The target is a LexA family protein from Turicibacter sanguinis: MRTNDEIIDLIIKLKNDKNMSLSELARQTGIAKSALSRYFNKSRQFPLNKANDFAKVLNTTSEYILGFDNTNDSIAKEPTIFNAVSFPQQITVYGKVCAGNGIEAFEDPIDEITNPYHRIKGDMFALQVDGDSMNNVVRSGMYAIIQKQSLVKNGEIAVILIDNEVGMLKRFFQLDNSTVVLKPDSTNSEHKTMIFEGNDINRLKILGRYIGQVSPMENLL

The starting nanobody, numbered sequentially along its chain, is: DVQLVESGGGLVQPGGSLRLSCAASGFTIDDYLMGWFRQAPGKEREFIGTIDIKYDLTWYAVSEKGRFTISRDNSKNTLYLQMNSLRPEDTAVYYCARLKGFWLSVSVDYWGQGTLVTVSS

All structures and binding effects described here are computed predictions rather than measurements.

The first candidate puts tryptophan in place of the nanobody's Asp52 and leucine in place of Trp103, and it ranks far worse than the start. Asp52, in CDR2, only grazes target Phe173. Trp103, in CDR3, lies against target Phe172, Val180, Ile201, Leu204 and Ile206 and makes a main-chain hydrogen bond with Val152. The variant has no reliable bound model. Leucine may be too small for that hydrophobic patch, though this pair cannot separate the two mutations.

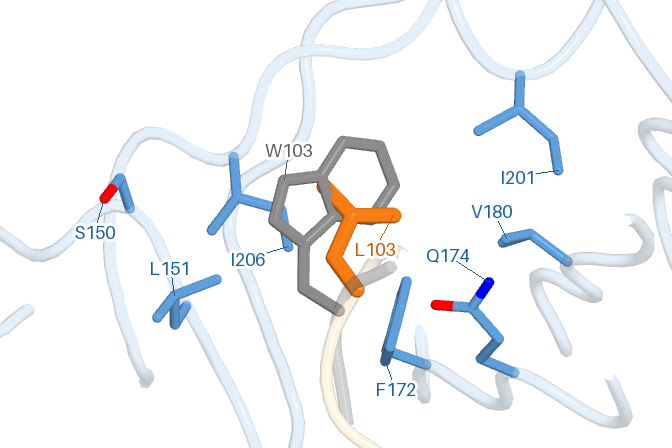
Leucine (orange) in place of Trp103 (gray), with target residues in blue, including Phe172, Val180, Ile201 and Ile206. Throughout, dashed lines are the polar contacts of just the one model drawn; some don't hold up in repeat predictions, and the text doesn't count them.

With tryptophan in place of Tyr55, predicted affinity increases, and this becomes the working design. The CDR2 tyrosine touches target Gly155, Arg171 and Phe173, whereas tryptophan rests on just Arg171 and Phe173. It gains no new partner, so the benefit may come from a broader ring covering the arginine and phenylalanine more fully.

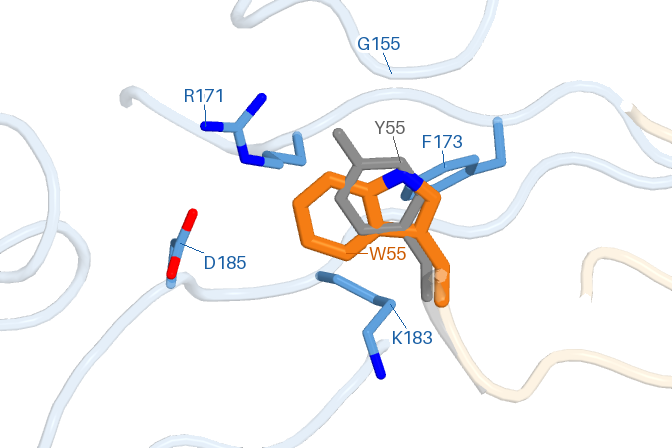
Tryptophan in place of Tyr55, beside target Gly155, Arg171 and Phe173.

Alanine in place of Thr50, together with glycine in place of Phe102, is predicted to be severely damaging. Thr50 hydrogen-bonds to the backbone of target Leu175, and Phe102 leans on target Leu151 and Lys153. The mutations remove both the hydroxyl and the ring, and the nanobody can no longer be placed with confidence. Either loss could be responsible.

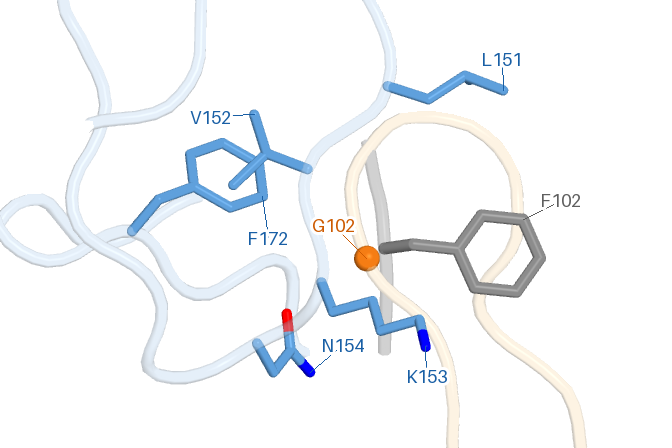
Glycine in place of Phe102, near target Leu151, Val152, Lys153 and Asn154.

Leucine in place of Phe102, on its own, ranks worse than the working design. It reaches the same target residues as the ring, Leu151 and Lys153, so the contacts alone do not explain the drop. A shorter, branched side chain may simply fit that surface less well.

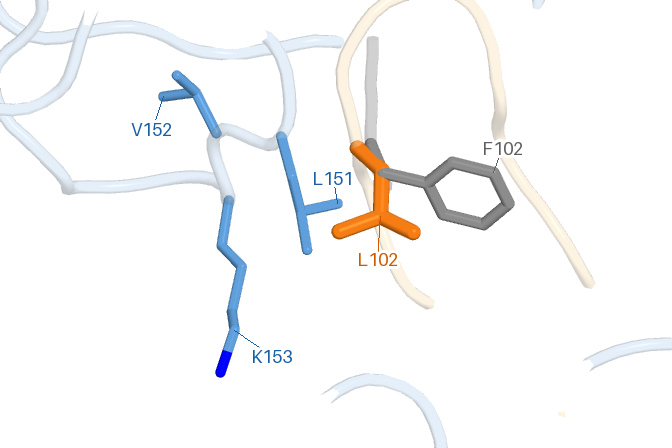
Leucine in place of Phe102 by target Leu151 and Lys153, with the earlier binder overlaid on the new pose.

The next candidate has tyrosine in place of Trp55 and glycine in place of Trp103, and the predicted effect is strongly negative. No convincing complex emerges. Tyrosine merely restores the starting residue, which sits against target Arg171 and Phe173 in the starting model, so the collapse points to position 103. Glycine leaves nothing to cover the hydrophobic patch and probably loosens the loop as well.

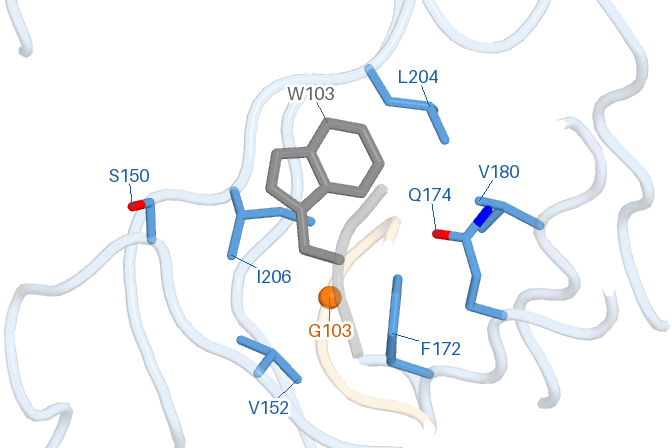
Glycine in place of Trp103, overlaid on the earlier pose among target Phe172, Val180, Leu204 and Ile206.

With leucine in place of Ser105 and asparagine in place of Val106, the nanobody is predicted to bind far worse. Ser105 only brushes target Gln174 and Asn177, while Val106 nestles against Gln174 and Asp176 and hydrogen-bonds to Asn177 through its own backbone. Leucine might crowd the loop, or polar asparagine might pack poorly, but without a dependable model or single mutations the cause stays open.

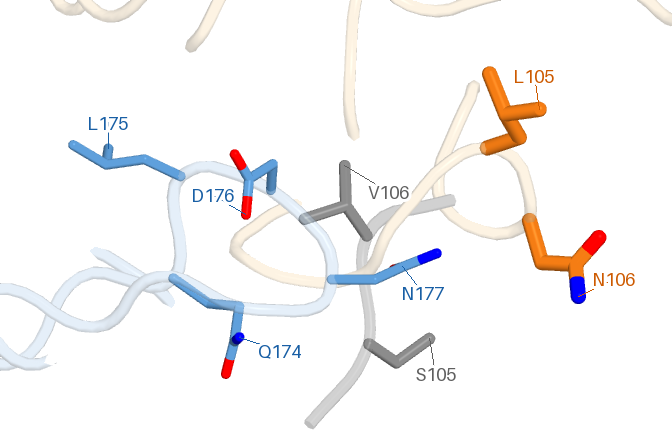
Leucine in place of Ser105 and asparagine in place of Val106, set on the earlier pose beside target Gln174, Asp176 and Asn177.

Glutamine in place of Trp55, combined with leucine in place of Trp103, ranks far worse. This removes the indole lying on target Arg171 and Phe173 and the one on the patch around target Phe172, and the binding mode becomes uncertain. Leucine at 103 again accompanies a large loss, although the glutamine may contribute.

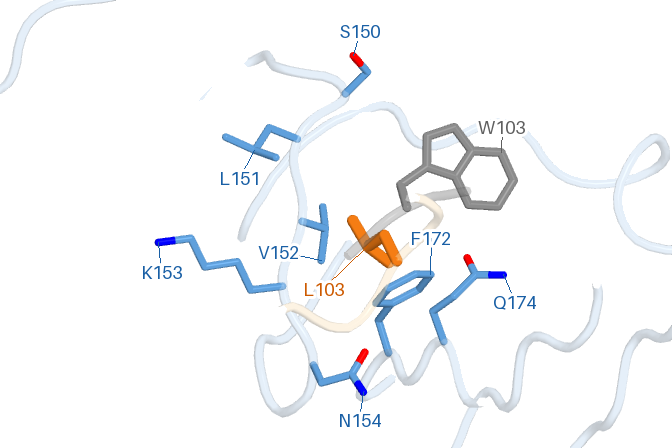
Leucine in place of Trp103, superposed on the earlier pose near target Val152, Phe172 and Gln174.

For leucine in place of Thr50 plus alanine in place of Trp55, predicted affinity decreases sharply. Leucine cannot supply threonine's hydrogen bond to target Leu175, and alanine is presumably too short to span target Arg171 and Phe173. No trustworthy pose shows which matters more.

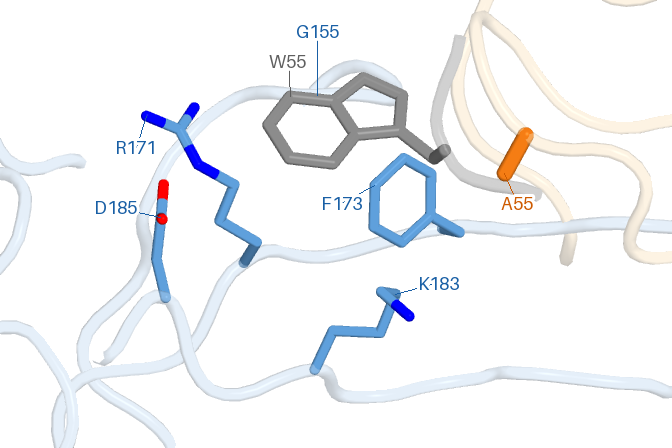
Alanine in place of Trp55, laid onto the earlier pose with target Gly155, Arg171 and Phe173.

Taken alone, leucine in place of Thr50 is also predicted to be severely damaging. Even with Trp55 intact, the complex is poorly defined. The likely reason is that a small hydroxyl-bearing residue suits the polar backbone of target Leu175, whereas leucine adds bulk and leaves it without a partner. The preceding pair therefore says little about alanine at 55.

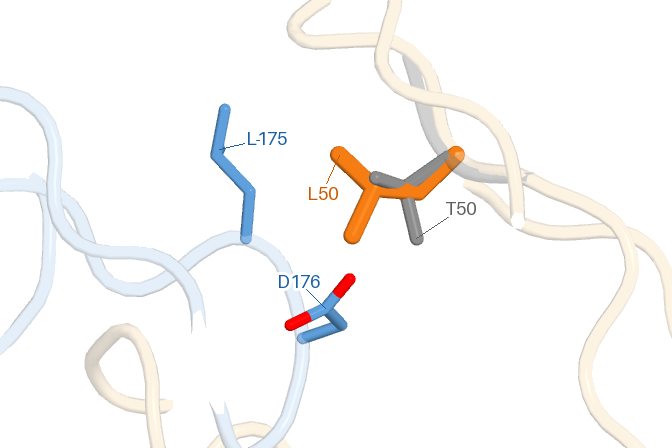
Leucine in place of Thr50, overlaid on the earlier pose next to target Leu175 and Asp176.

Tyrosine in place of Leu104 has a negative predicted effect. The backbone hydrogen bond to target Gln174 survives, and the tyrosine adds packing against target Lys13 and Ile201 and a hydrogen bond to Asn202. However, the nanobody's Trp103 loses its own contact with Ile201. The new ring seems to compete with its neighbour, and that may cost more than the added contacts return.

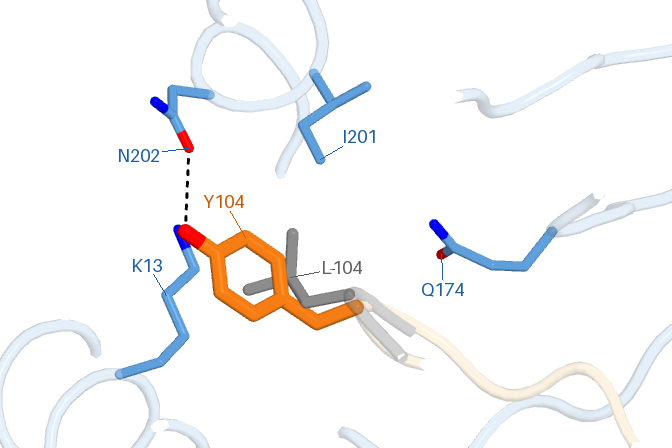
Tyrosine in place of Leu104 among target Lys13, Gln174, Ile201 and Asn202, with the earlier binder laid onto the new pose.

A candidate with histidine in place of Gly101 ranks far worse. The glycine forms a main-chain hydrogen bond with the backbone of target Asn154, and the histidine variant finds no well-defined position on the target. Such a close approach may leave no room for a large side chain, or may need a conformation that glycine adopts most easily.

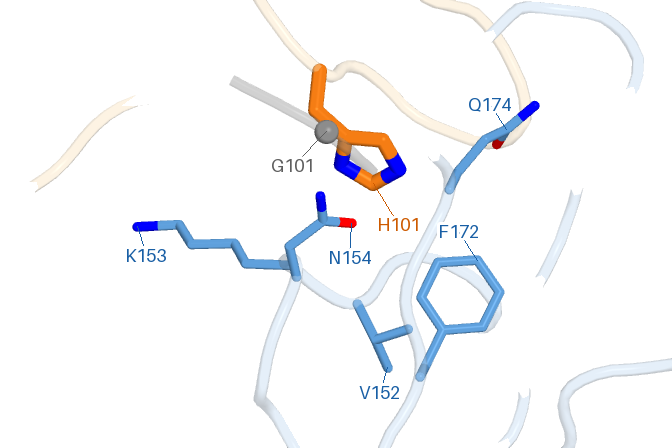
Histidine in place of Gly101, near target Val152, Lys153 and Asn154.

Pairing leucine in place of Phe102 with glycine in place of Trp103 gives a large decrease in predicted affinity. Leu102 alone still sits on target Leu151 and Lys153, but now no credible complex remains. The additional damage is best attributed to stripping the indole from the target's hydrophobic patch.

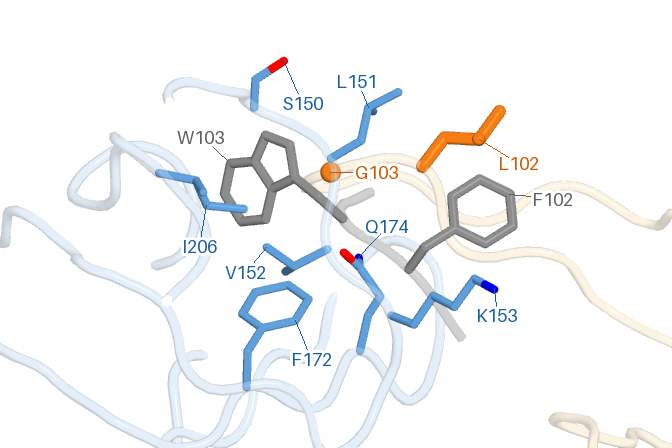
Leucine in place of Phe102 and glycine in place of Trp103, with target Leu151, Lys153, Phe172 and Ile206.

Tyrosine in place of Asp52, along with methionine in place of Phe102, is predicted to be advantageous, and both join Trp55 in the working design. Tyr52 settles against target Phe173, which the aspartate hardly reaches, and Met102 keeps the contacts with target Leu151 and Lys153. Elsewhere, the nanobody's Leu33 now meets target Leu175, and its Trp55 touches target Gly155. An aromatic ring plausibly suits Phe173 better than a carboxylate does, and flexible methionine may adapt where branched leucine fits less well, but neither mutation can be credited separately.

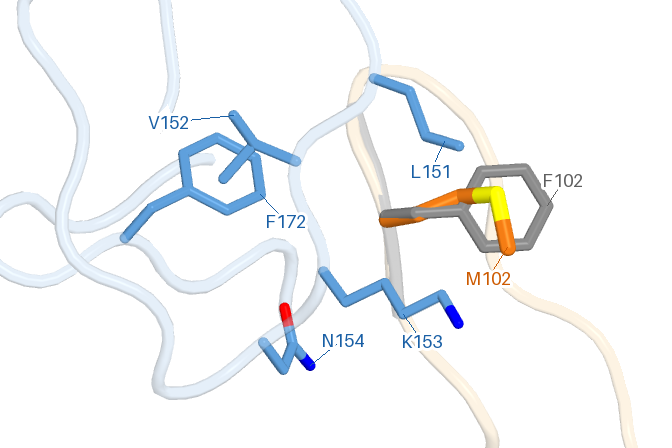
Methionine in place of Phe102, alongside target Leu151, Val152 and Lys153.

With histidine in place of Trp59 and glutamate in place of Lys100, the candidate ranks better, and the working design takes up both. His59 preserves the tryptophan's packing against target Leu175 and Thr179 and its hydrogen bonds to Asp176 and Thr179, while giving up Ile195 and Glu197. Neither lysine nor glutamate at 100 makes a lasting contact with the target. The contacts do not account for the gain, which could come from either mutation.

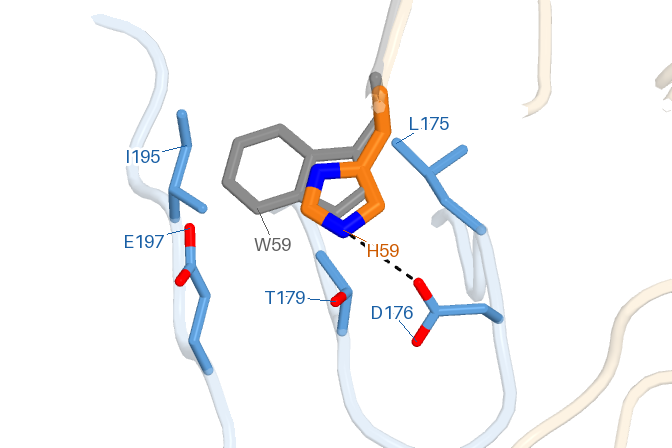
Histidine in place of Trp59, with target Leu175, Asp176, Thr179, Ile195 and Glu197.

The best design overall carries Tyr52, Trp55, His59, Glu100 and Met102. It ranks far better than the start, and its interface is predicted with confidence.

Its sequence is: DVQLVESGGGLVQPGGSLRLSCAASGFTIDDYLMGWFRQAPGKEREFIGTIYIKWDLTHYAVSEKGRFTISRDNSKNTLYLQMNSLRPEDTAVYYCARLEGMWLSVSVDYWGQGTLVTVSS

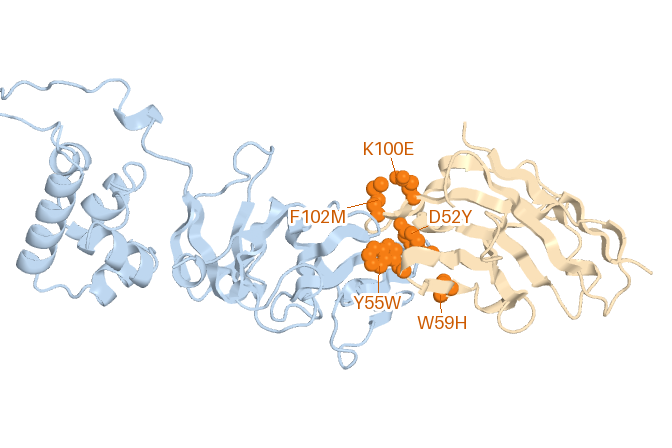
The whole final complex, with the target pale blue, the nanobody pale orange and side chains that differ from the start as orange spheres.

The predictions favor a binder that covers the hydrophobic surfaces around the target strand from Arg171 to Asp176 and hydrogen-bonds to that strand and the neighbouring loops. In CDR3, they favor tryptophan at 103 on the patch around target Phe172, glycine at 101 against Asn154, and methionine or phenylalanine rather than leucine at 102. The nanobody's Leu104 and Val106 are worth keeping, with their backbone bonds to target Gln174 and Asn177.

In CDR2, the preference is for small, hydrogen-bonding threonine at 50, tryptophan at 55 over target Arg171 and Phe173, and probably an aromatic at 52. Position 59 accommodates a ring that can both pack and hydrogen-bond, and histidine appears large enough. The nanobody's Leu33, Phe47 and Leu57 complete the modelled interface, though none is varied here. The predictions argue against shrinking Trp103, putting bulk at 50 or 101, and adding contacts at 104 at the expense of Trp103.